Researcher: The target is an anti-sigma factor antagonist from Bacillales.

Target sequence: MADINQIDDIVVVTLAGELDNLQANRIRSTISSSIFTGKVRGIIWDLSRLGFMDSAGIGLILGRMRDLAPYNGETFIINPSPTMEKIFNFSGLGSNIRHGSVESVIGEIGGVLYEK

Starting minibinder: SMTPEEVEKESTKLIQKIFKSDDEKEKERLIKKVQELLAQLTEEEKSEFYQKLIAEYLYEFDDEQFAIVAYIFLN

Modelled complex:
């Protein structure tokens, strides 16, 4: 189950339960379309309610980081389970992890992105 | 008795062969072969190698390629 909201230039993806291929494809299409407008400066992956993510989910996140790279966009992963946090640390994404509310991370992105 | 550098070089070569293959049985065989090579590395060495692959190929891999590589390193 996935919910995608865009707040100004930030896309917030809320994941719950398990992520299947159909949902992953829909998420990819929606986010990539938003990125290619050139108006997205950040993506927040809210994993607070996500129990499990397989390699397809990892590919989804990394692929969107690729899409953001030409725009110097930031990616944050919030509230991953301890198991998922180990996987993200193993993958080199530890600096992208935040624990807290979506609102606080949006504030952090606003300060970083708009100070340029 | 391969060095970490030799494991990385051979593993990268096989991963690129996986990406080019249209044969599901060949892909499964190659994935297993890469995992056998990676078993020669420590967990820290595997993590460093995986992170180098992500950084080097960030602009080249599509979602499926990222997913295949994640599967190889995490399972």
């Amino acid at each position: 189950m996935a919910d995608i909201n865009q707040i100004d230039d930030i896309v917030v993806v809320t994941l719950a339960g398990e992520l299947d291929n159909l949902q992953a494809n829909r998420i990819r299409s929606t986010i990539s379309s938003s990125i290619f407008t050139g108006k997205v400066r950040g993506i927040i992956w809210d994993l607070s309610r996500l129990g499990f993510m397989d390699s397809a989910g990892i590919g989804l996140i990394l692929g969107r980081m690729r899409d953001l790279a030409p725009y110097n966009g930031e990616t944050f992963i919030i509230n991953p389970s301890p198991t998922m946090e180990k996987i993200f640390n193993f993958s080199g994404l530890g600096s992208n992890i935040r624990h807290g509310s979506v609102e606080s991370v949006i504030g952090e992105i606003g300060g970083v992105l708009y100070e340029k | 008795s391969m060095t970490p550098e030799e494991v990385e070089k051979e593993s990268t070569k096989l991963i690129q062969k996986i990406f080019k293959s249209d044969d599901e049985k060949e892909k499964e065989r190659l994935i297993k072969k890469v995992q056998e090579l990676l078993a020669q590395l420590t967990e820290e060495e595997k993590s460093e190698f995986y992170q180098k692959l992500i950084a080097e190929y960030l602009y080249e891999f599509d979602d499926e390629q990222f997913a295949i590589v994640a599967y190889i390193f995490l399972n």

Modeller: The structures and the effects of each substitution all come from computational assessment of the interface, not from measurement.

Researcher: What does A67S do in the binder's fourth helix?

Modeller: Predicted affinity stays about the same, so the starting design remains the baseline. Ala67 hydrogen-bonds through its backbone to target Ser55, while serine bonds to the backbone of target Ser55 and Ala56. A small polar side chain seems to fit here without adding much.

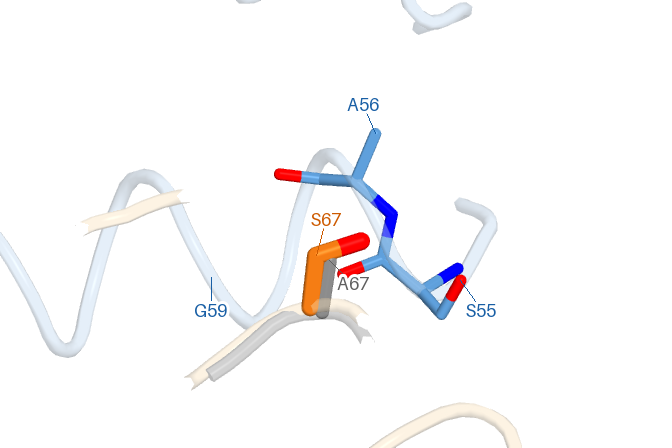
A67S beside target Ser55, Ala56 and Gly59, with the old side chain gray, the new one orange and target residues blue. The close-ups each come from a single predicted structure, whose polar contacts are dashed; the text goes by what most predictions agree on, which may be fewer bonds.

Researcher: And L74F, further along that helix?

Modeller: Computed binding is essentially unchanged, and leucine stays. Leu74 rests against target Ile87 and Phe90. Phenylalanine keeps both and reaches target Ile58, while binder Phe73 meets target Phe90. There appears to be room for a ring, but the extra contact brings no clear benefit.

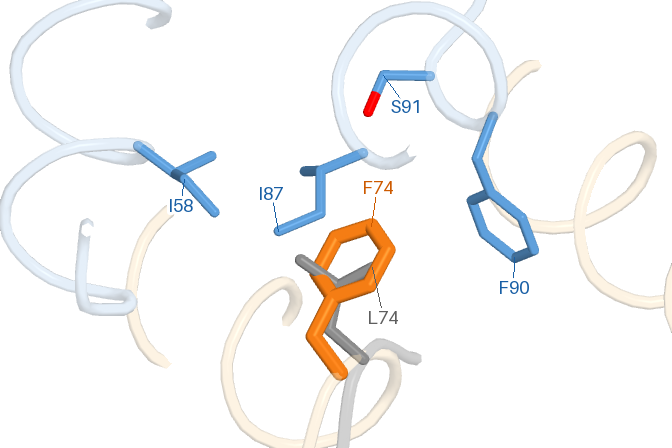
L74F with target Ile58, Ile87, Phe90 and Ser91.

Researcher: What about K46P with Q51H, in the third helix?

Modeller: Predicted affinity decreases sharply. Proline largely gives up Lys46's contact with target Phe90. Histidine keeps Gln51's contact with target Gly92, but loses Ser91 and the hydrogen bond to Phe90's backbone. Binder Ser47 also loses its bond to that backbone, despite gains elsewhere such as a bond from binder Tyr50 to target Ser91. Proline may distort the helix, though the two effects cannot be separated.

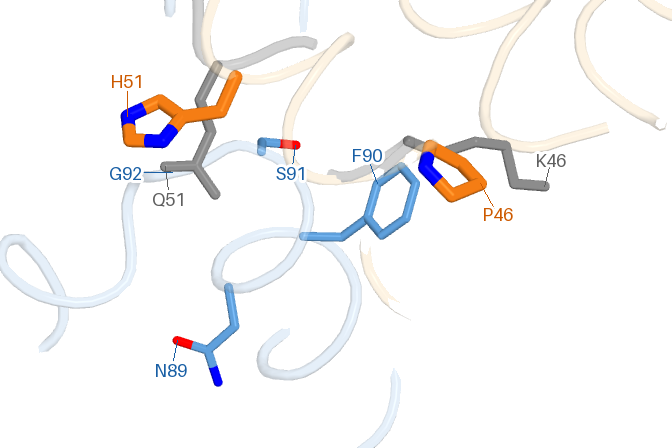
K46P and Q51H with target Asn89, Phe90, Ser91 and Gly92.

Researcher: How does L74V fare?

Modeller: It comes out behind in the prediction. Valine still touches target Ile87 but no longer reaches Phe90. The shorter, beta-branched side chain probably cannot span this hydrophobic patch as leucine and phenylalanine do.

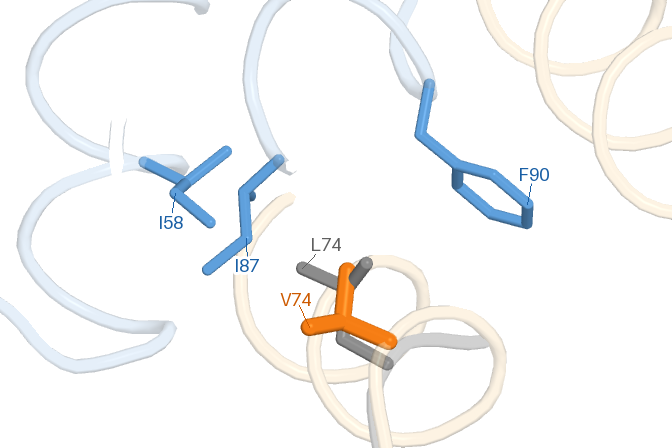
L74V with target Ile58, Ile87 and Phe90.

Researcher: What happens with E60R, at the end of the third helix?

Modeller: Computed binding goes down. Glu60 only grazes target Arg66, and arginine finds no stable partner. Binder Tyr59 also loses its backbone hydrogen bond to Arg66. Replacing a negative charge with a positive one near that arginine plausibly causes repulsion.

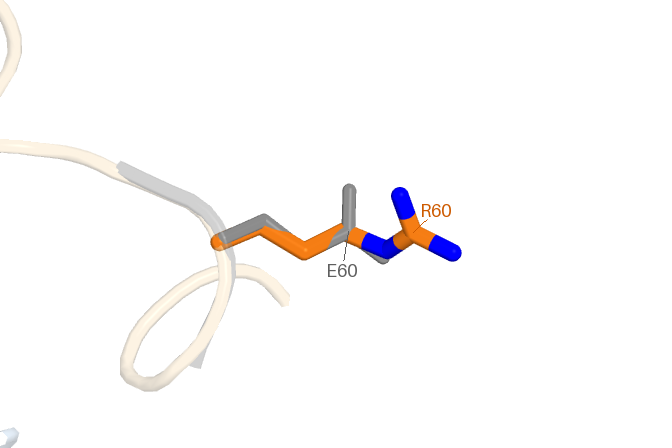
E60R, with no target residue near enough to draw.

Researcher: And I54L in the third helix, with F61V in the following loop?

Modeller: The pair is expected to reduce affinity. Leucine lies against target Leu62 as isoleucine does, valine preserves the backbone hydrogen bond to target Arg66, and binder Phe73 gains contact with target Phe90. These contacts do not explain the decline.

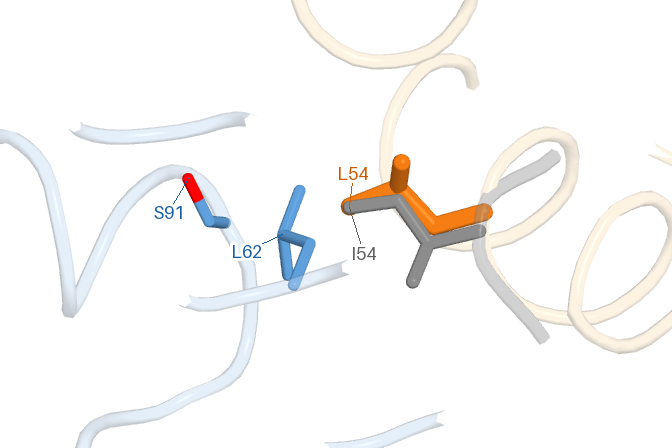
I54L with target Leu62 and Ser91.

Researcher: What does I54Q do alongside L74I?

Modeller: This mutant falls far behind in the prediction. Position 54 trades target Leu62 for Ser91, position 74 keeps target Ile87 but loses Phe90, and binder Phe66 leaves target Gly59. A polar amide probably suits Leu62 poorly, and beta-branched isoleucine repeats the loss seen with valine at 74. Either could contribute.

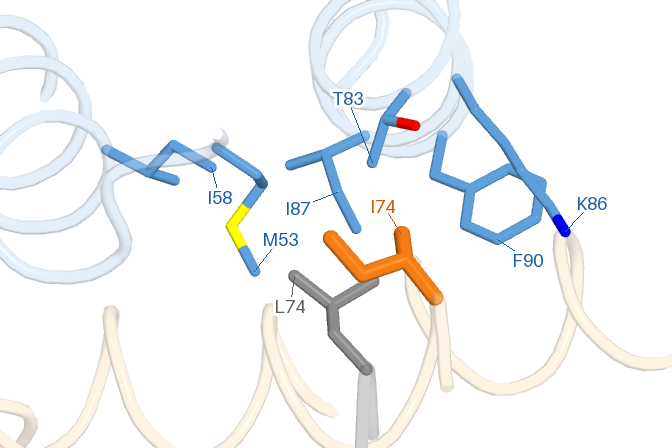
L74I with target Met53, Ile58, Thr83, Lys86, Ile87 and Phe90.

Researcher: What about Y59L in the third helix, with D62T in the loop?

Modeller: Predicted affinity increases, and this mutant becomes the baseline. Tyr59 has a backbone hydrogen bond to target Arg66 and leans on Ala69, whereas leucine only skims both. Position 62 remains at the fringe of Arg66. Binder Asp63, however, gains a salt bridge to Arg66 while giving up its packing against target Arg28. Removing the neighbouring negative charge may help Arg66 pair with Asp63, but neither substitution can be credited alone.

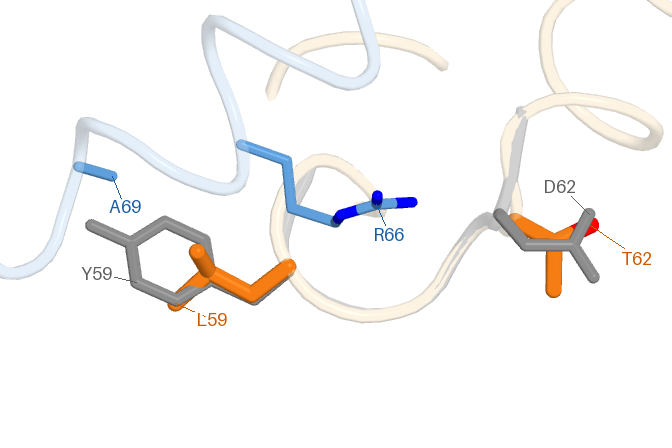
Y59L and D62T with target Arg66 and Ala69.

Researcher: How does Q51Y with L74Y compare?

Modeller: Computed binding goes down steeply, and the complex is too uncertain for new contacts to be read. In the baseline, Gln51 bonds to the backbone of target Phe90, and Leu74 covers target Ile87 and Phe90. The tyrosines might disrupt that bond or bury a hydroxyl unfavorably. Since phenylalanine is tolerated at 74, a ring alone there is an unlikely cause.

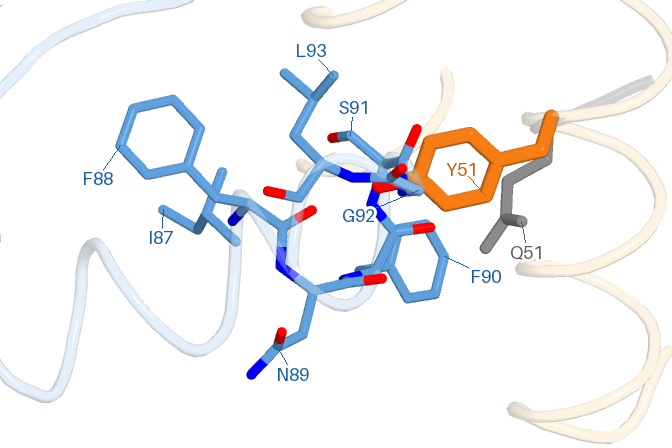
Q51Y overlaid on the baseline pose, with target Ile87, Phe88, Asn89, Phe90, Ser91, Gly92 and Leu93.

Researcher: And Y50L with F66L, in the third and fourth helices?

Modeller: Predicted affinity decreases. Leu50 retains tyrosine's contacts with target Phe90 and Ser91. Leu66 touches only target Leu62, whereas Phe66 also lies over Gly63. Glycine leaves a helix surface exposed, and a flat ring may cover it better, though Y50L could share the cost.

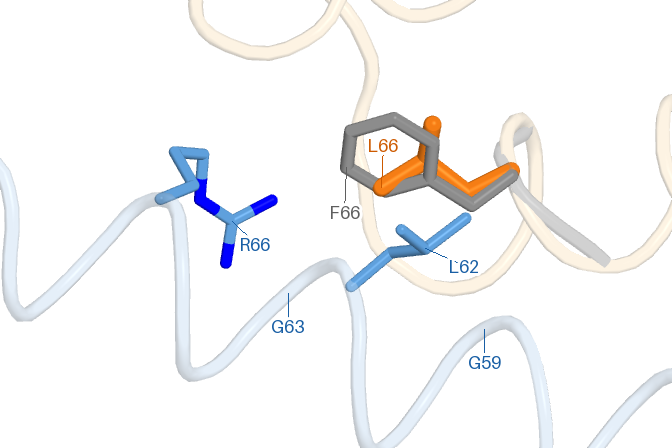
F66L with target Gly59, Leu62, Gly63 and Arg66.

Researcher: What does L58Y do in the third helix?

Modeller: It is expected to reduce affinity. Leu58 sits against target Arg66; tyrosine contacts both Met65 and Arg66 and hydrogen-bonds to their backbone. Binder Asp63 regains packing on target Arg28, but binder Ile54 loses target Leu62. The larger ring may displace hydrophobic packing that is worth more than the new bonds.

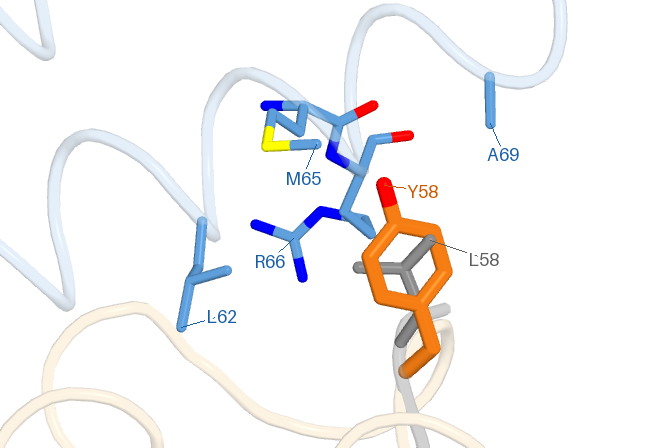
L58Y with target Leu62, Met65, Arg66 and Ala69.

Researcher: What about F61W in the loop?

Modeller: Computed binding goes up, and F61W joins Y59L and D62T in the baseline. Tryptophan keeps the same backbone hydrogen bond to target Arg66. Binder Phe73 gains contact with target Phe90, but that also happens in mutants that fall behind, so the contacts leave the gain unexplained. The larger ring might steady the loop.

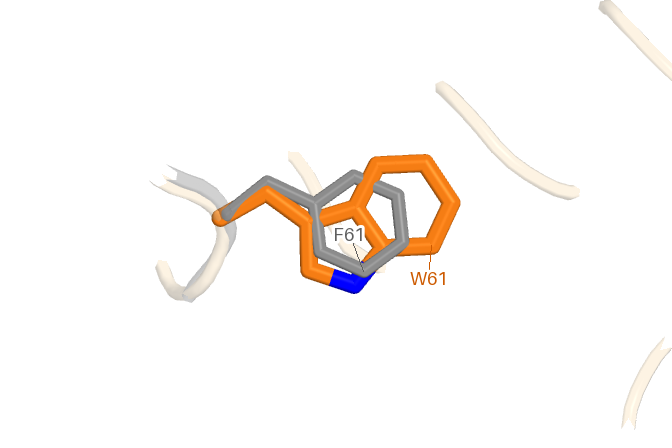
F61W, with no target residue near enough to draw.

Researcher: How does E43I fare, early in the third helix?

Modeller: It comes out about level in the prediction and is not kept. Glu43 hardly reaches target Phe90, while isoleucine settles against it. Binder Phe73 loses its own contact with that ring, so one contact may simply replace another.

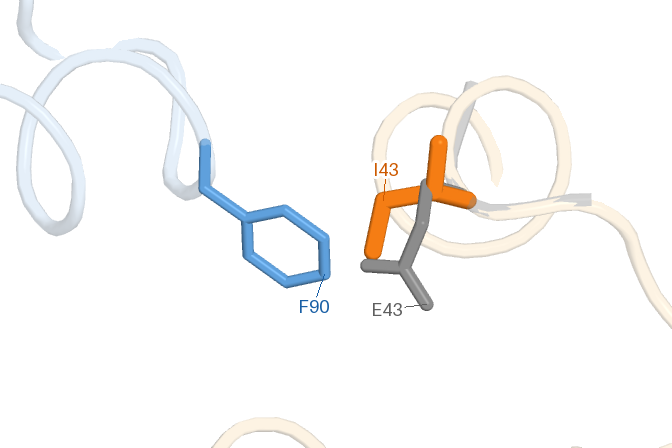
E43I with target Phe90.

Researcher: And L58E together with A67T?

Modeller: Predicted affinity decreases greatly. Leu58 nestles against target Met65 and Arg66, while glutamate only brushes Arg66. Threonine presses more closely than alanine on target Ser55 and Ala56. Position 58 seems to need nonpolar packing more than an opposite charge, although crowding by threonine could also matter.

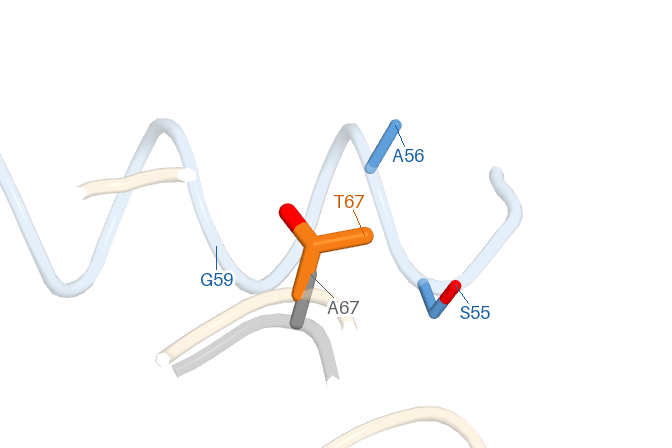
A67T with target Ser55, Ala56 and Gly59.

Researcher: What happens with D63M, at the start of the fourth helix?

Modeller: It is expected to reduce affinity severely, and no reliable bound arrangement emerges. Asp63 forms salt bridges with target Arg28, Arg64 and Arg66 and touches Gly59. Uncharged methionine cannot make those bridges, which suggests that the carboxylate anchors the binder among the arginines.

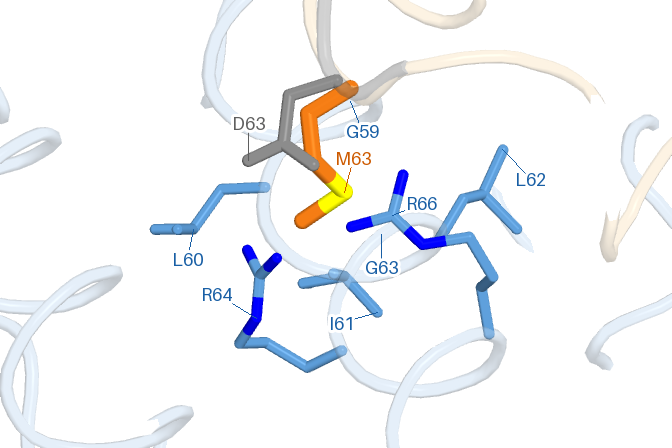
D63M overlaid on the baseline pose, with target Gly59, Leu60, Ile61, Leu62, Gly63, Arg64 and Arg66.

Researcher: What about Y71E in the same helix?

Modeller: Computed binding holds roughly steady, and the baseline keeps tyrosine. Both side chains make only glancing contact with target Ser55, which probably explains why such different chemistry matters so little.

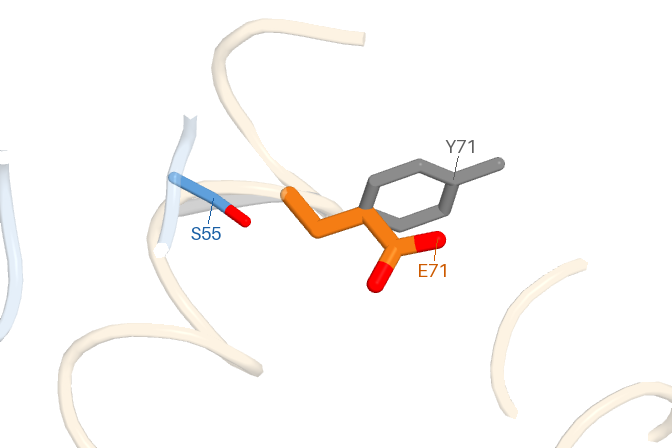
Y71E with target Ser55.

Researcher: And Y50L paired with F66Y?

Modeller: That mutant comes out far behind in the prediction. Leu50 again keeps contact with target Phe90 and Ser91, while Tyr66 holds target Leu62 but loses Gly63. The added hydroxyl may stop the ring from lying close to the target helix. Both mutants at 66 also carry Y50L, so neither position's effect is isolated.

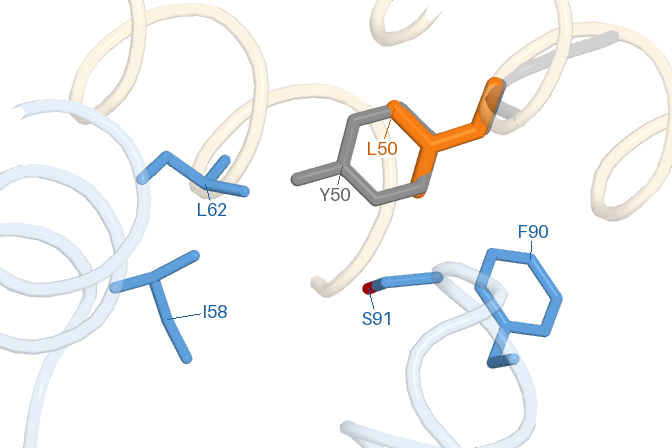
Y50L with target Ile58, Leu62, Phe90 and Ser91.

Researcher: Which design is best overall?

Modeller: The one carrying Y59L, F61W and D62T, which together are expected to enhance affinity greatly over the start. Its interface is predicted with confidence.

Final sequence: SMTPEEVEKESTKLIQKIFKSDDEKEKERLIKKVQELLAQLTEEEKSEFYQKLIAEYLLEWTDEQFAIVAYIFLN

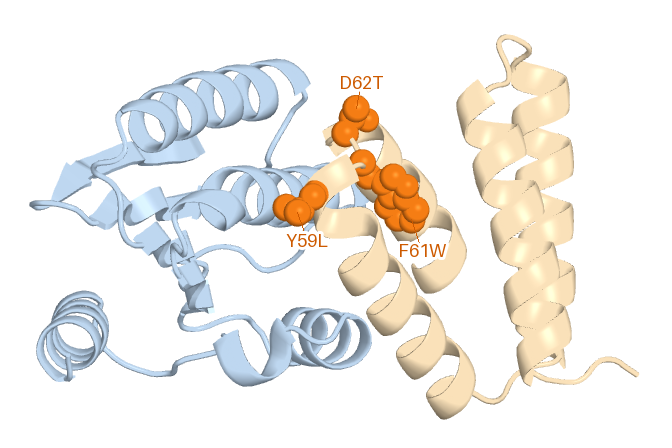
The whole final complex, with the target pale blue, the binder pale orange and side chains that differ from the start as orange spheres.

Researcher: What does this target want from a binder?

Modeller: The predictions favor a negative charge at binder position 63, where aspartate engages target Arg28, Arg64 and Arg66. Nearby on the binder, they favor tryptophan at 61 and the combination of Leu59 and Thr62, and disfavor arginine at 60.

They also favor closely fitted nonpolar side chains: binder Ile54, Leu58 and Phe66 along the target helix from Leu62 to Arg66, and leucine or phenylalanine at 74 across target Ile87 and Phe90. Around Phe90, the best design keeps packing from binder Lys46, Tyr50 and Phe73, with Ser47 and Gln51 bonding to the target backbone. Support for positions 46, 50, 51, 54 and 66 comes only from paired substitutions, while 43, 67 and 71 each tolerate the single substitution tried.

The predictions argue against methionine in place of Asp63, valine at 74 and tyrosine at 58. Less certainly, they argue against proline at 46, polar residues at 54 or 58, and replacing Phe66. A new contact or hydrogen bond tends to bring no predicted gain when it displaces packing already in place.